Mutating an antibody Fv against a Sphingomonas PqqD family protein

The starting design is an antibody Fv modelled against a PqqD family protein from an unclassified Sphingomonas, lying across the target's strands and reaching its helices.

Target: MIDDHSIIRRRPDLITADVDGESIVLNSVTGTFYQLNASAARIWQLVESPQTLAAMVAHLTERFDVTAEQCRVDVLELIESLQGRGLVETA

Starting design: VH: QVQLQQSGPELVRPGVSVKISCKGSGHNFTNYIFHWVRQSHVKSLEWIGVIIAGNGNTNYNQRFKGKATMTVDKSSSTAYLELARLTSEDSAIYYCSRSSTEEMFTLRYWGQGTTLTVSS VL: DIMLTQSPLSLPVSLGDQASISCRSSQGPPDKFGKTILEWYLQKPGQSPKLLIYKASKRASGVPDRFSGSGSGTDFILKISRVEAEDLGVYYCFQVQGDTATFGGGTKLEIK

All structures and binding effects described here are computed predictions, not measurements. Numbering is sequential along each chain. Binder residues are marked VH or VL, and unmarked residues are the target's.

CDR-H3 rests on strand residues including Ile24 and Phe33, while CDR-H2 meets the loop around Ser28. CDR-L1 pairs its backbone with Gln35 and Asn37 and extends to the helix bearing Glu77, and CDR-L2 faces the acidic Asp20 and Glu22. Each round mutates the parent, the best design so far.

The first round tests VL I37P, and the variant is predicted to be a much weaker binder than the parent. VL Ile37 packs against Gln35, whereas the proline version yields no reliable pose. Proline lacks an amide hydrogen and restricts the backbone, which may distort CDR-L1.

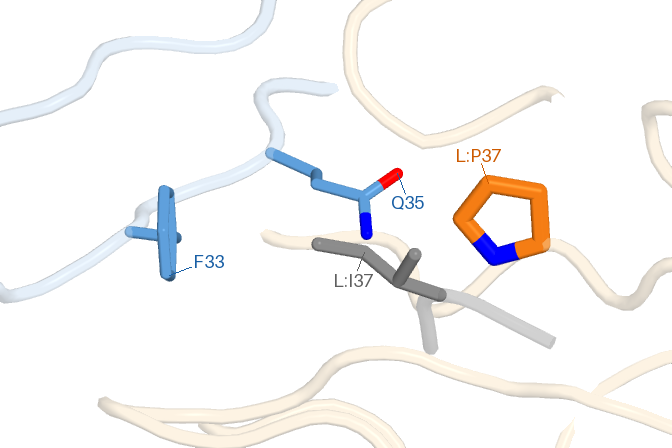
VL I37P near target Phe33 and Gln35, with the old side chain gray, the new one orange and target residues blue. These views use one predicted model apiece and draw its polar contacts as dashes; some don't hold up in repeat predictions, and the text doesn't count them.

Predicted binding after VL P30D is much weaker. VL Pro30 lies against Tyr34, and with aspartate the complex cannot be modelled convincingly. Here the proline ring probably supplies useful rigidity and a nonpolar surface.

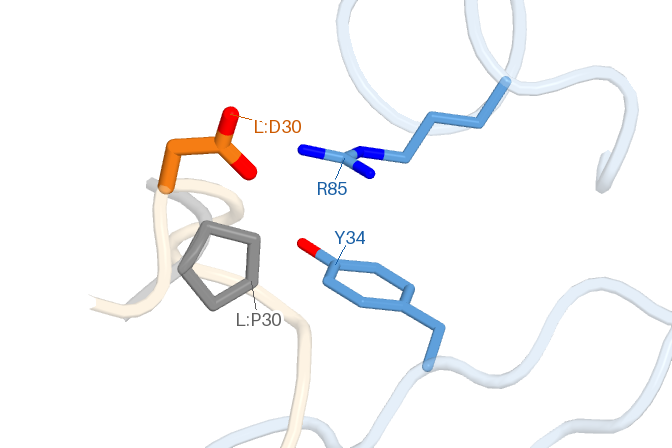
VL P30D, overlaid on the parent's pose, near target Tyr34 and Arg85.

Carrying VH M104F and VL F33Y, the binder improves in predicted binding. VL Tyr33 still packs against Ala40, Glu77, Leu78 and Ser81, and adds a hydrogen bond to Glu77, as its hydroxyl allows. VH Phe104 keeps methionine's contact with Ile24 but leaves Ile15 and Thr16, and CDR-H2 gains hydrogen bonds to the backbone of Ser28 and Gly31. Neither mutation can be credited alone, and both pass into the new parent.

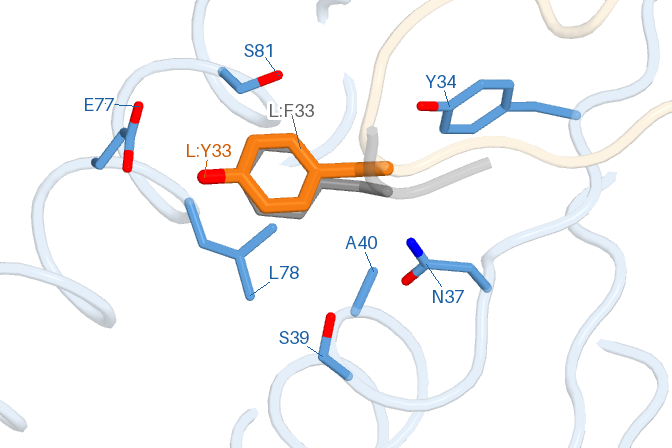
VL F33Y among target Asn37, Ala40, Glu77, Leu78 and Ser81.

Variant VH N57S behaves as a severely compromised binder in the model. VH Asn57 hydrogen-bonds to the Ser28 backbone and touches Val29. Serine, which gives no dependable pose, may be too short to do the same.

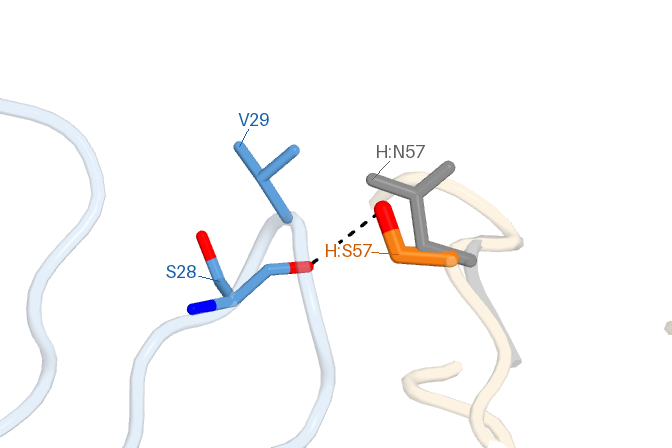
VH N57S beside target Ser28 and Val29.

The VL K58R variant is predicted to bind about as well as the parent. Arginine preserves the salt bridge to Asp20 and adds contact with Val19. Either positive side chain seems to serve, and lysine stays.

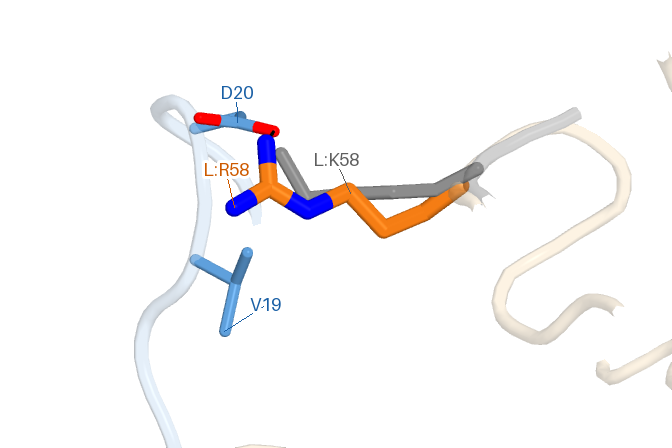
VL K58R beside target Val19 and Asp20.

Computed binding after VH F105Y is essentially the same. Both rings pack against Ile24 and Phe33, and the added hydroxyl finds no partner on the target. The parent keeps phenylalanine.

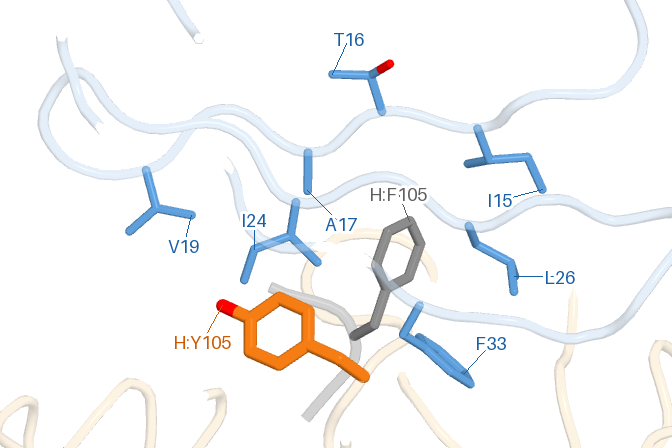
VH F105Y near target Ile24, Leu26 and Phe33.

With VL D31S, predicted binding is greatly impaired. VL Asp31 hydrogen-bonds to Tyr34 and forms a salt bridge with Arg85, while the serine variant has no trustworthy pose. Losing the negative charge beside that arginine is a plausible cause.

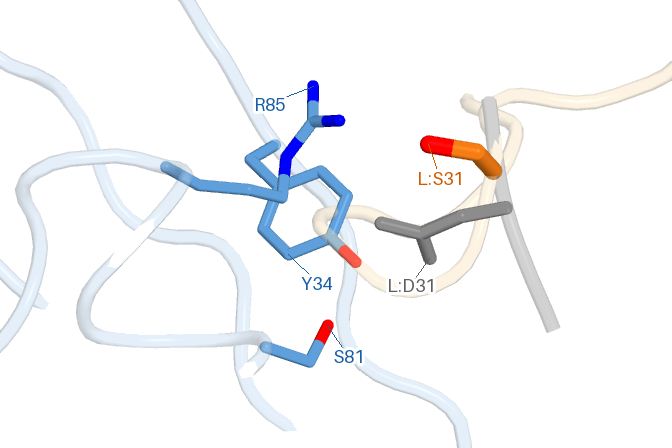
VL D31S, overlaid on the parent's pose, near target Tyr34, Ser81 and Arg85.

Variant VL D99L is modelled as a far poorer binder. VL Asp99 only grazes Thr32, yet leucine leaves the binding pose uncertain. Such a faint contact does not explain the loss.

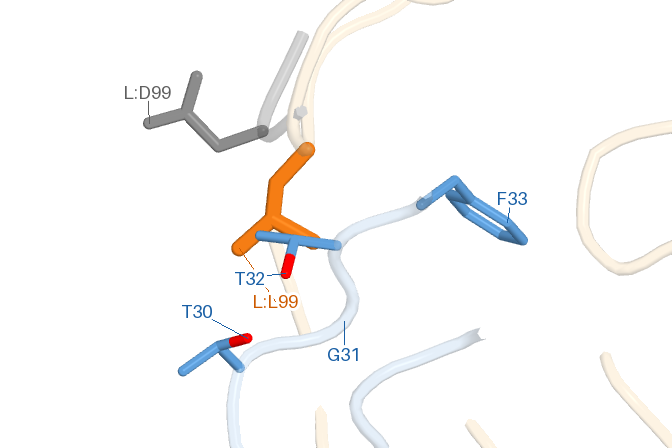
VL D99L, overlaid on the parent's pose, near target Thr32 and Phe33.

The VL Y33N variant is predicted to bind far more weakly than the parent. The tyrosine spans Ala40, Glu77, Leu78 and Ser81, and no convincing pose emerges with asparagine. A small amide can form hydrogen bonds but probably cannot fill this space.

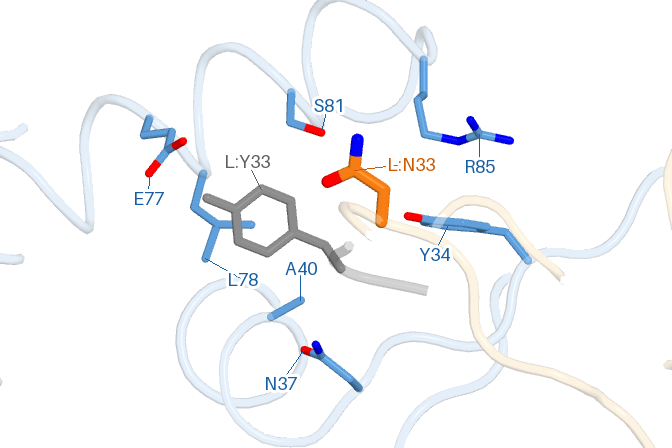
VL Y33N, overlaid on the parent's pose, near target Ala40, Glu77, Leu78 and Ser81.

Binding after VL Y33F together with VL G98A is predicted to be weaker. VL Phe33 retains the packing but loses the hydrogen bond to Glu77, and VL Ala98 keeps glycine's backbone bond to the target's Phe33. The missing hydroxyl is a reasonable suspect, although the alanine may also contribute.

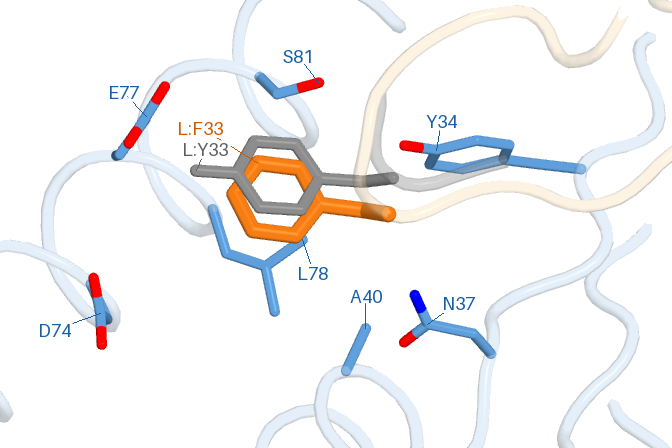
VL Y33F near target Asn37, Ala40, Glu77, Leu78 and Ser81.

Carrying VH T101V, the binder is greatly improved in predicted binding. The threonine has no steady contact with the target, whereas valine packs against Ile15 and Ala17. Swapping a hydroxyl for a methyl keeps the shape and likely suits this nonpolar patch better. VH Phe104 also gains contact with Gln35, and VL Lys55 a salt bridge to Asp20. This variant becomes the parent.

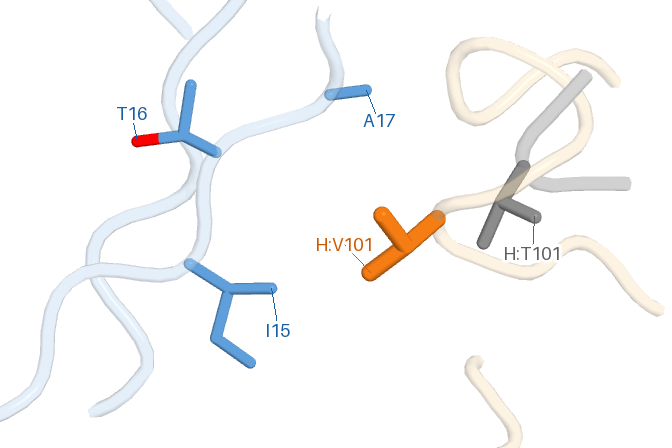
VH T101V beside target Ile15, Thr16 and Ala17.

The variant combining VH F104R and VL D31Q behaves as a badly compromised binder in the model, with no reliable pose. Arginine puts a charge where the ring touches Ala17, Val19 and Ile24, and glutamine removes the charge paired with Arg85. Either could be responsible, and the latter would agree with VL D31S.

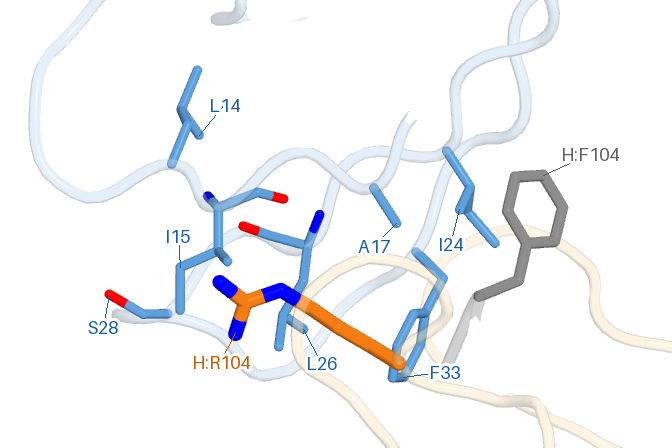
VH F104R, overlaid on the parent's pose, near target Ile15, Ala17, Ile24 and Phe33.

The VL G34F variant is predicted to be a stronger binder than the parent. Glycine offers only a backbone hydrogen bond to Tyr34, while phenylalanine packs against Tyr34, Leu36, Arg85 and Leu87, apparently filling a vacant, largely hydrophobic site. Elsewhere, VH Ile33 and VH Val50 gain contact with Phe33, and VH Phe104 leaves Ala17, Ser23 and Ile24. The mutation is carried forward.

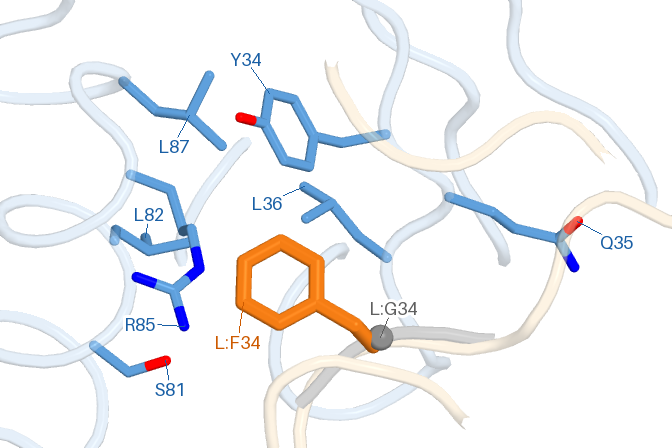
VL G34F among target Tyr34, Leu36, Arg85 and Leu87.

Computed binding after VH I33R with VH V101L is much weaker. VH Arg33 keeps isoleucine's contact with Leu26 but loses Phe33, as do VH His35 and VH Val50. VH Leu101 loses valine's hold on Ala17. Charge on a hydrophobic surface and excess bulk are both plausible causes, and this round cannot separate them.

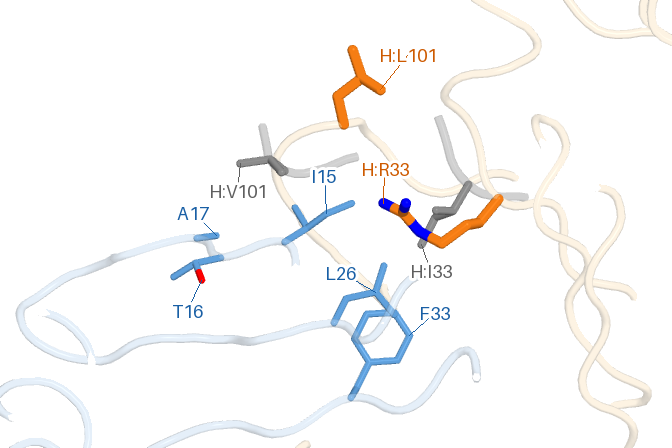
VH I33R and VH V101L near target Ile15, Ala17, Leu26 and Phe33.

With VL Y33I, predicted binding is impaired. Isoleucine keeps the backbone bond to Asn37, packs against Ala40, Leu78 and Ser81, and reaches Leu82, but loses touch with Glu77. Its milder penalty than asparagine's suggests that hydrophobic bulk does part of tyrosine's job.

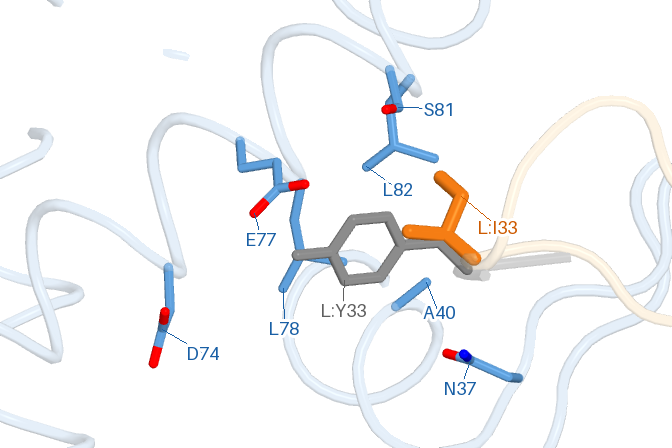
VL Y33I among target Ala40, Glu77, Leu78, Ser81 and Leu82.

Variant VL K55F is modelled as roughly equivalent to the parent. Lysine makes a salt bridge with Glu22 and a hydrogen bond to the Val19 backbone. Phenylalanine gives these up but extends the packing to Ile24 and Gln35, which may compensate. Lysine is retained.

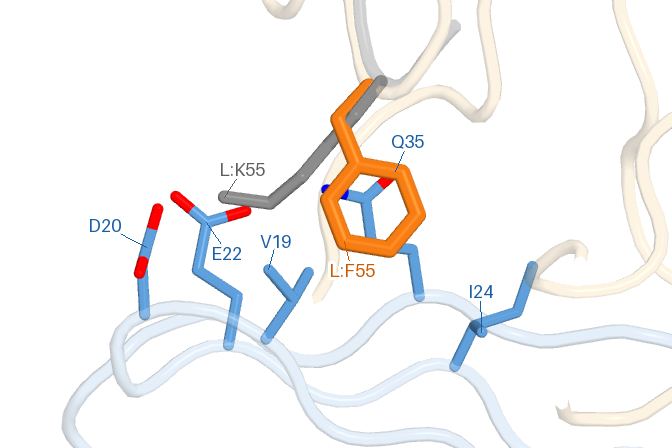
VL K55F near target Val19, Glu22, Ile24 and Gln35.

The best design overall carries VH T101V, VH M104F, VL F33Y and VL G34F. It has a confidently modelled interface and is predicted to bind far better than the starting design.

Final design: VH: QVQLQQSGPELVRPGVSVKISCKGSGHNFTNYIFHWVRQSHVKSLEWIGVIIAGNGNTNYNQRFKGKATMTVDKSSSTAYLELARLTSEDSAIYYCSRSSVEEFFTLRYWGQGTTLTVSS VL: DIMLTQSPLSLPVSLGDQASISCRSSQGPPDKYFKTILEWYLQKPGQSPKLLIYKASKRASGVPDRFSGSGSGTDFILKISRVEAEDLGVYYCFQVQGDTATFGGGTKLEIK

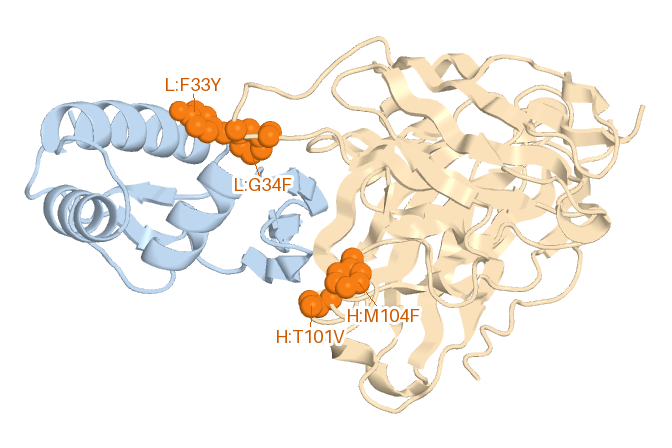
The whole final complex, with the target pale blue, the binder pale orange and side chains that differ from the start as orange spheres.

Against this target, the predictions favor aromatic side chains in CDR-L1: tyrosine at VL 33, to pack against the helices and hydrogen-bond to Glu77, and phenylalanine at VL 34, beside Leu36 and Leu87. On the strands they favor nonpolar cover, with a compact valine at VH 101 against Ala17, phenylalanine at VH 104, and an aromatic ring at VH 105 joining VH Ile33 on the target's Phe33.

The favored polar residues are VH Asn57, at the Ser28 backbone, and VL Asp31, although the latter's partner in the final model is Ser81 rather than Arg85. VL Pro30, VL Ile37 and VL Asp99 also appear worth keeping. There is more freedom at VL 58, which accepts lysine or arginine opposite Asp20, and at VL 55, which accepts lysine or phenylalanine. The predictions argue against proline at VL 37, smaller side chains at VL 33 or VH 57, a neutral residue at VL 31 and, less certainly, arginine over the hydrophobic strands.